A surface that mixes aromatic rings with charged side chains poses an awkward problem for a binder. Covering the rings keeps them away from water, but covering the charges costs energy unless they find new partners. The site considered here is such a surface, on a bacterial nucleotidyl transferase of the AbiEii/AbiGii toxin family.

The target sequence is: MAIQFDSRGLLMPYERITLTLAEFKEFFVTAFEVTSTRHEIFRNYLRYVGDFQNEITTEFTQWLDGSFLTKKTNPADLDFVTLLDFQISIEKESQLERQFLNRPAIAEYRLDAYIEQIFPEGHRDYFFTQSDLAYWNSWFSKTKENRAGRKFPKGYVEIRFST

The starting design, a 65-residue helical minibinder, is: MEEVKKLIKELVPKMTDEEVRQLVLDIQAAALESGSPEVFRVANKYIWFTYKQLREKREAEEAAQ

Its second and third helices face the target. Residues numbered up to 65 below are the binder's, and all higher numbers are the target's. Each round makes a mutation in the parent, the best design so far. Structures and outcomes alike come from comparing computed models, and nothing has been measured.

## Round 1: V24F

V24, on the binder's second helix, rests against the target's F127 and F128. How does predicted binding fare with V24F?

It improves, and this design becomes the parent. F24 keeps F128, gives up F127 and reaches S131 and D132. Nearby, Q28 gains a hydrogen bond to D132 and R41 forms salt bridges with E116 and D132, though P37 and F40 lose some packing. The larger ring probably fills space that valine leaves open.

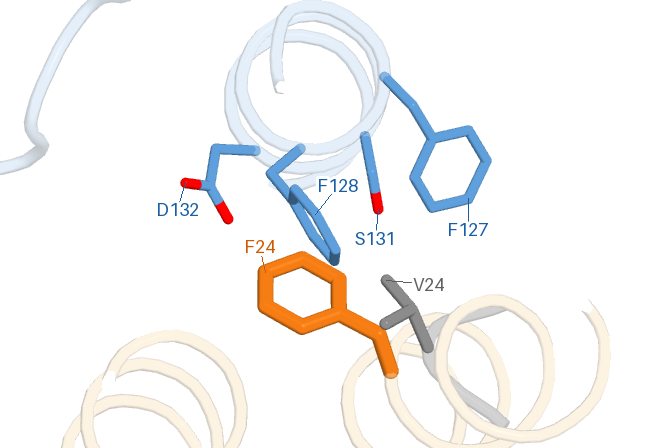
V24F beside the target's F127, F128, S131 and D132, with the old side chain gray, the new one orange and target residues blue. These views use one predicted model apiece and draw its polar contacts as dashes; the text goes by what most predictions agree on, which may be fewer bonds.

## Round 2: D17E

D17, early in the second helix, has no lasting contact with the target. Which direction does modelled binding move with D17E?

Sharply downward, so the parent stays. E17 finds no partner either, while W48, on the third helix, loses its packing on I90 and its hydrogen bond to D125. The contacts do not explain how one extra methylene does this.

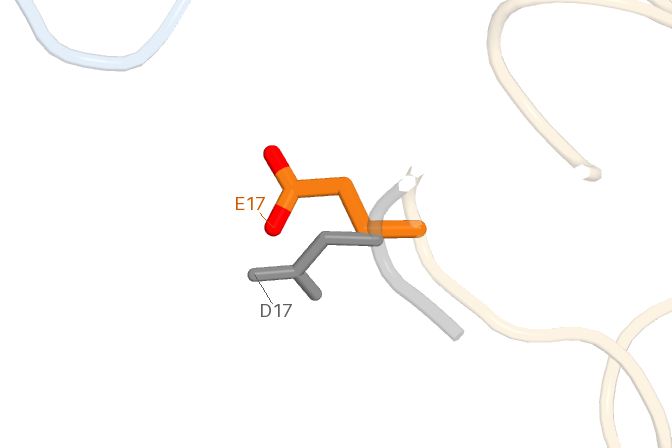
D17E, with no target residue near enough to draw.

## Round 3: F49L

F49 sits on the third helix without steadily touching the target. What is the expected net effect of F49L on binding?

Essentially none, and F49 is kept. Leucine makes no steady contact either, which suggests that the interface does not depend on a ring here.

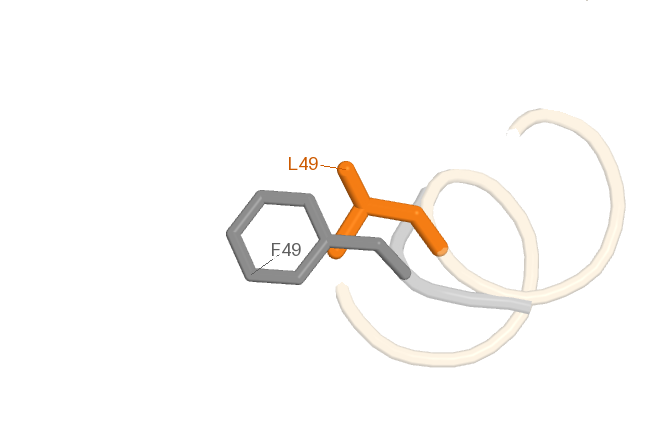
F49L, with no target residue within drawing range.

## Round 4: Q28V

Q28, in the second helix, hydrogen bonds to D132 and to S131, including its backbone, and packs against S131 and Y135. How would you describe the predicted outcome of Q28V?

Binding is badly impaired in the model, and the mutation is dropped. V28 holds only Y135, and R41 loses D132 and Y135, although P37 and F40 recover some packing. Valine removes the hydrogen bonds, but it also puts a branched, nonpolar group beside polar residues and suits a helix less well. Any of these could contribute.

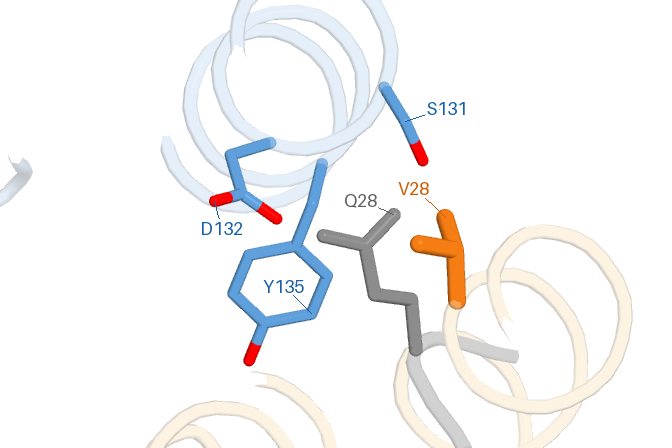
Q28V with the target's S131, D132 and Y135.

## Round 5: K45R

K45, on the third helix, only grazes E93 and Q117. Which way does computed binding go with K45R?

Upward, giving a new parent with V24F+K45R. R45 forms a salt bridge with E97, hydrogen bonds to S89 and lies against L101, Y114 and I115. V20 and R21 also gain F128, while F24 loses S131 and D132. Arginine's broad, flat guanidinium group can both pack and donate hydrogen bonds, which plausibly suits this mixed patch in this pose.

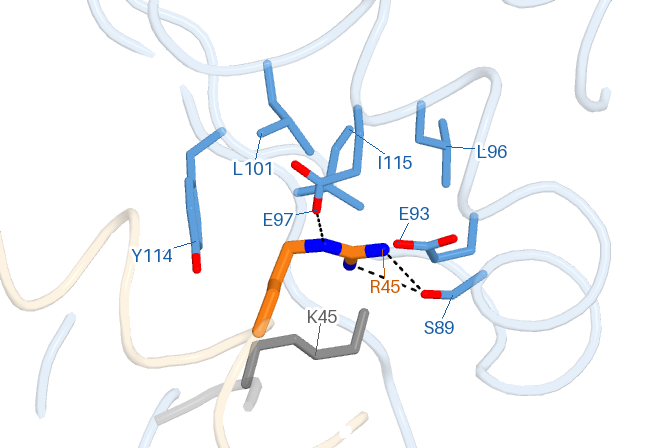
K45R among the target's S89, E93, L96, E97, L101, Y114 and I115.

## Round 6: Y51K

Y51, further along the third helix, packs against F128. What is the net effect on predicted binding when the parent takes Y51K?

A gain, and the parent now carries V24F+K45R+Y51K. K51 still lies against F128 and adds a salt bridge with D132. The binder also shifts on the target: D17 pairs with R124, F24 regains S131, and P37 trades W139 for K144. Lysine probably fits because its carbon chain can cover the ring while its charged tip meets the acid, though the new pose may contribute too.

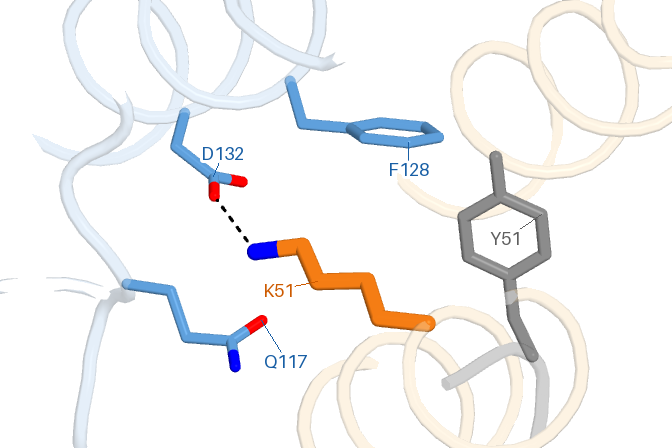
Y51K near the target's Q117, F128 and D132, with the old binder laid onto the new pose.

## Round 7: D17E

In this parent, D17 forms a salt bridge with R124. How does modelled binding fare with D17E now?

It is about the same, so D17 stays. E17 keeps the bridge, and K51 picks up another with E116. Either acid appears able to reach R124. The mutation that was so costly in round 2 is tolerated here, a reminder that a result belongs to a particular parent and pose.

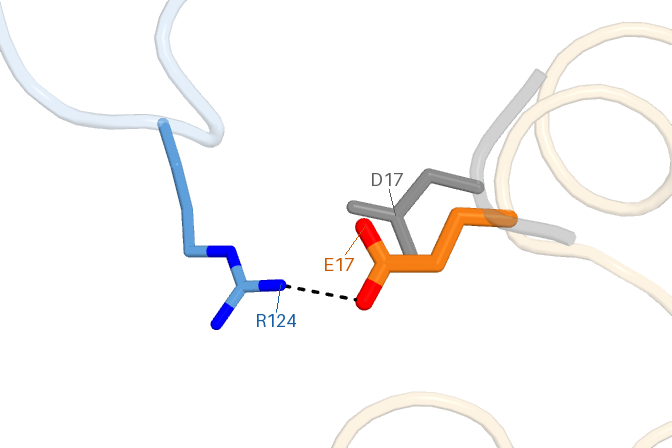
D17E with the target's R124.

## Round 8: F40Y

F40, early in the third helix, sits against Y135, W136 and W139. Which direction does predicted binding move with F40Y?

Downward, and F40 is retained. Y40 touches the same rings, so the contacts alone do not account for the loss. One possibility is that the added hydroxyl is partly buried in this aromatic cluster without a hydrogen bond to compensate.

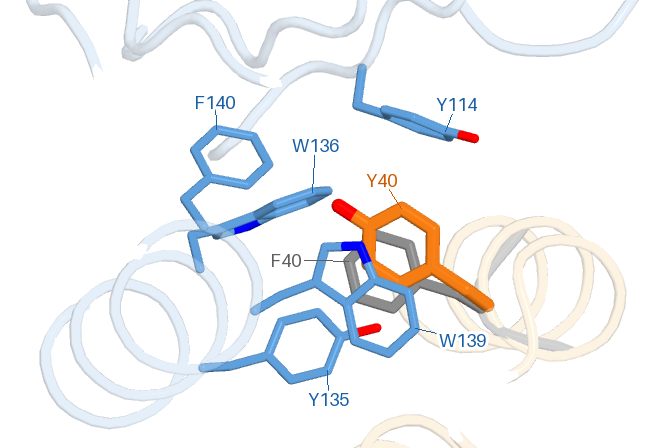
F40Y among the target's Y114, Y135, W136, W139 and F140.

## Round 9: Q28S

Q28 currently hydrogen bonds to S131 and D132 and packs on Y135. What is the net effect of Q28S on computed binding?

There is no clear change, and the parent stands. S28 keeps only Y135, while K51 gains the E116 salt bridge. Glutamine's hydrogen bonds therefore seem dispensable here. Valine's earlier cost may reflect its shape or nonpolar character, or an earlier parent that lacked K51 as a partner for D132.

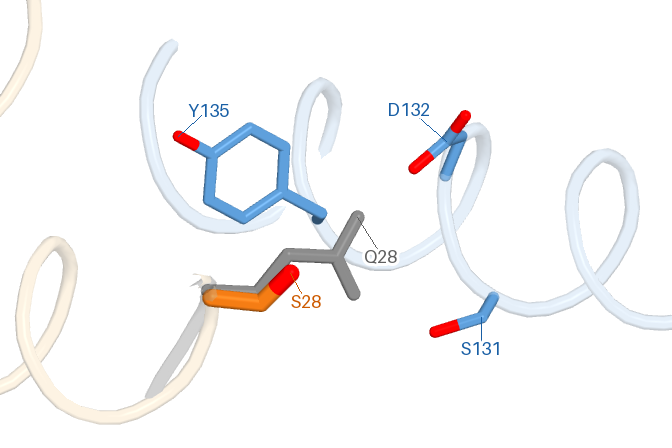
Q28S with the target's S131, D132 and Y135.

## Round 10: F24Y

F24 lies against F128 and S131. How would you characterise the modelled outcome of F24Y?

Predicted binding is much weaker, so phenylalanine stays. Y24 actually touches more, adding F127 and D132 and hydrogen bonding to the latter. But the pose shifts, and despite some new packing elsewhere, D17 loses R124, R21 loses F128 and P37 loses K144. Accommodating the hydroxyl seems to pull the binder out of a better arrangement.

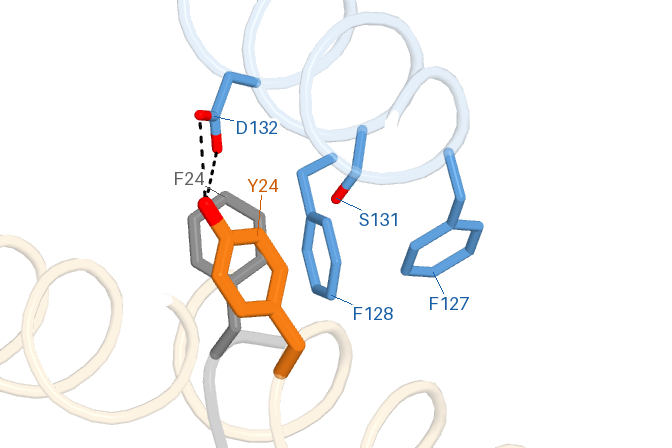
F24Y beside the target's F127, F128, S131 and D132.

## Round 11: M1Y

M1, at the binder's N-terminus, just brushes R103. Which way does expected binding go with M1Y?

Down, and the mutation is discarded. Y1 makes no steady contact. The only other change is that E56 is no longer close to the like-charged E93, which ought to help, so the loss is unexplained.

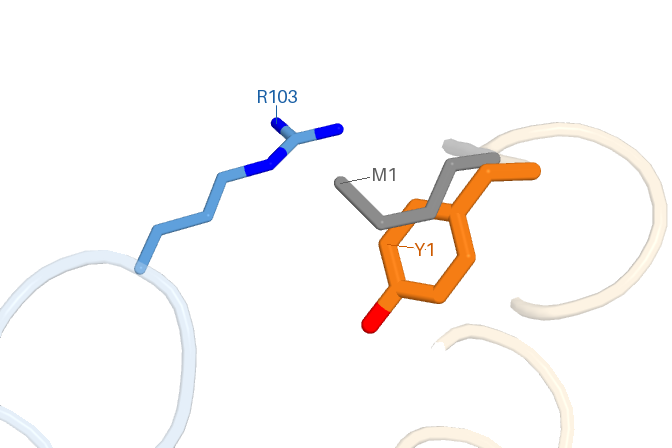
M1Y with the target's R103.

## Round 12: L32Q

L32, late in the second helix, packs against Y135, S138 and W139. What net effect does L32Q have on predicted binding?

Nothing appreciable, and L32 remains. Q32 touches only Y135, while elsewhere E2 pairs with R103 and K51 with E116. Either leucine's extra packing matters little or those salt bridges offset its loss.

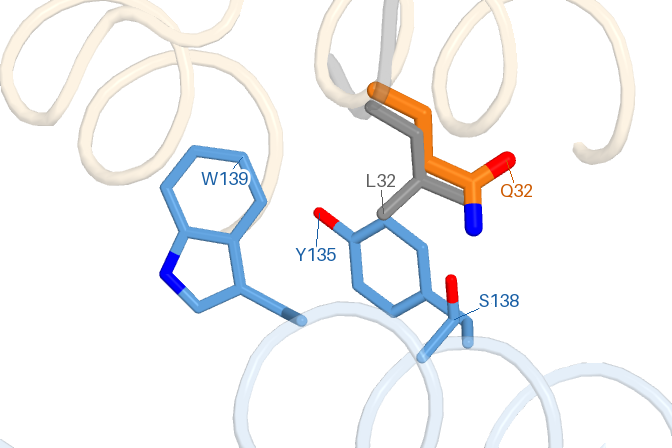
L32Q with the target's Y135, S138 and W139.

## Round 13: R58I

R58, late in the third helix, forms a salt bridge with D125 but also lies against the positively charged R124. How does computed binding fare with R58I?

It is roughly unchanged, and the parent is kept. I58 still packs on R124, shedding both the bridge and the repulsion, which may cancel. Elsewhere, R45 gains packing on R103, while D17 loses R124 and R21 loses F128.

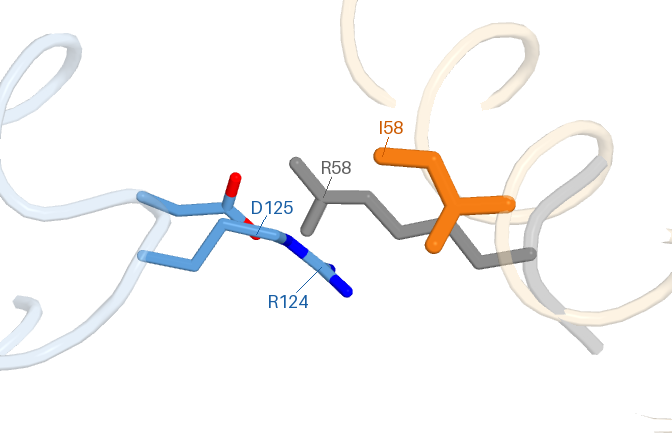
R58I beside the target's R124 and D125.

## Round 14: S36D

S36, in the loop between the second and third helices, makes only glancing contact with W139. Which direction does modelled binding move with S36D?

It stays flat, so serine is retained. D36 is just as marginal to W139, and its charge probably remains in water.

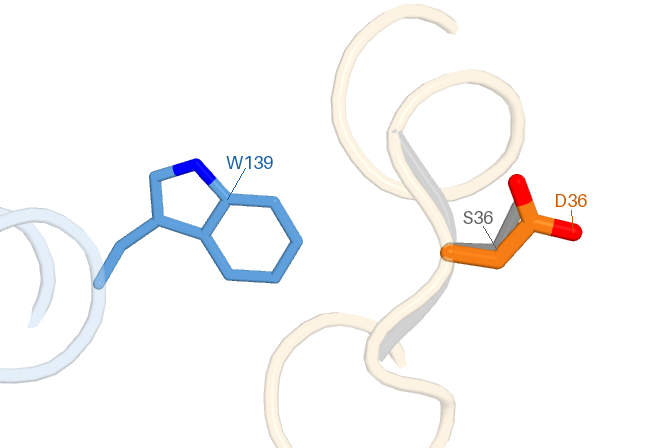
S36D with the target's W139.

## Round 15: R45K

In the current pose, R45 has left its round 5 partners and packs on N102, close to the positive R103. What is the predicted net effect of going back with R45K?

No real difference, and R45 stays. K45 only skims N102, and K51 again reaches E116. Arginine's advantage apparently depended on the earlier pose, since W48 now makes the contacts with E97, L101 and I115.

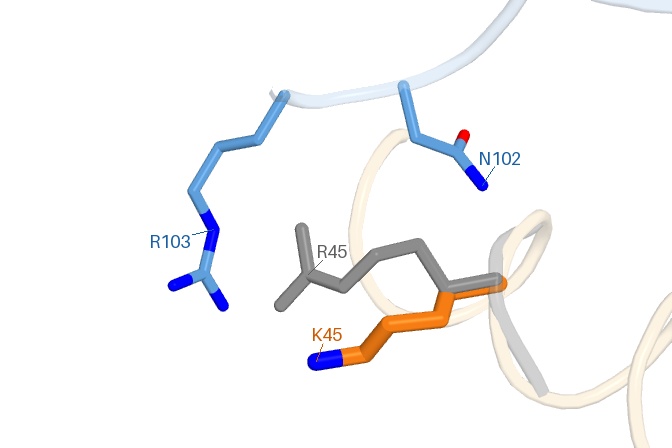
R45K near the target's N102 and R103.

## Round 16: S36F

The loop residue S36 still sits at the fringe of W139. How would you describe the expected outcome of S36F?

Binding is essentially unchanged in the model, and the parent holds. F36 gets no closer to packing on the tryptophan than serine or aspartate did, so this position probably points away from useful contact.

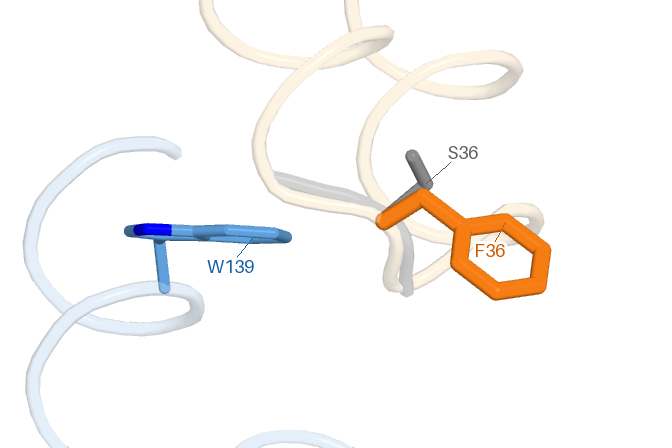
S36F with the target's W139.

## The resulting design

The best design overall is V24F+K45R+Y51K, predicted to bind far better than the start, with a confidently modelled interface.

Its sequence is: MEEVKKLIKELVPKMTDEEVRQLFLDIQAAALESGSPEVFRVANRYIWFTKKQLREKREAEEAAQ

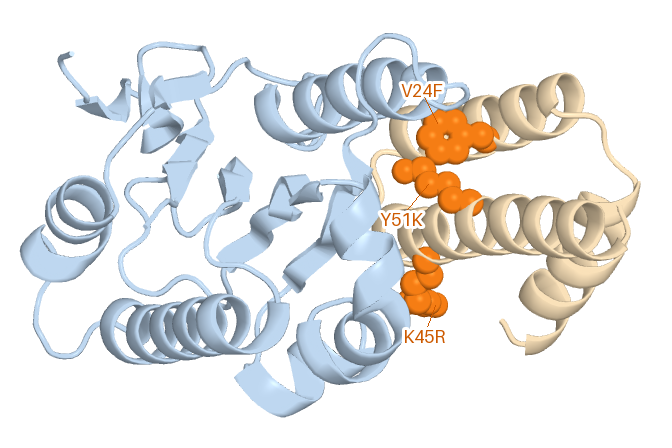
The final complex, with the target pale blue, the binder pale orange and the side chains that differ from the start as orange spheres.

## What this target wants

The predictions favor phenylalanine at binder positions 24 and 40, the first against the target's F128 and S131 and the second against Y135, W136 and W139. Avoid tyrosine at both, even where it offers a new hydrogen bond. At 51 they favor lysine over tyrosine, apparently because it serves both F128 and D132.

Around these, R21 and L25 cover F127, N44 meets Y114, Y135 and W136, and W48 lies on L101 and I115. K52 and R55 pair with the acidic patch at E93 and E97. None of these binder residues was mutated, so their importance is inferred from the model alone.

Other positions look more forgiving. Position 28 accepts glutamine or serine, though valine was costly in an earlier parent. In the final pose, either acid works at 17 and either arginine or lysine at 45. The substitutions tried at 32, 36, 49 and 58 make little difference, while tyrosine at 1 is disfavored for unclear reasons. Overall, the predictions favor nonpolar rings against the target's aromatic patches and long, positively charged side chains beside its acids, with each choice checked again whenever the pose moves.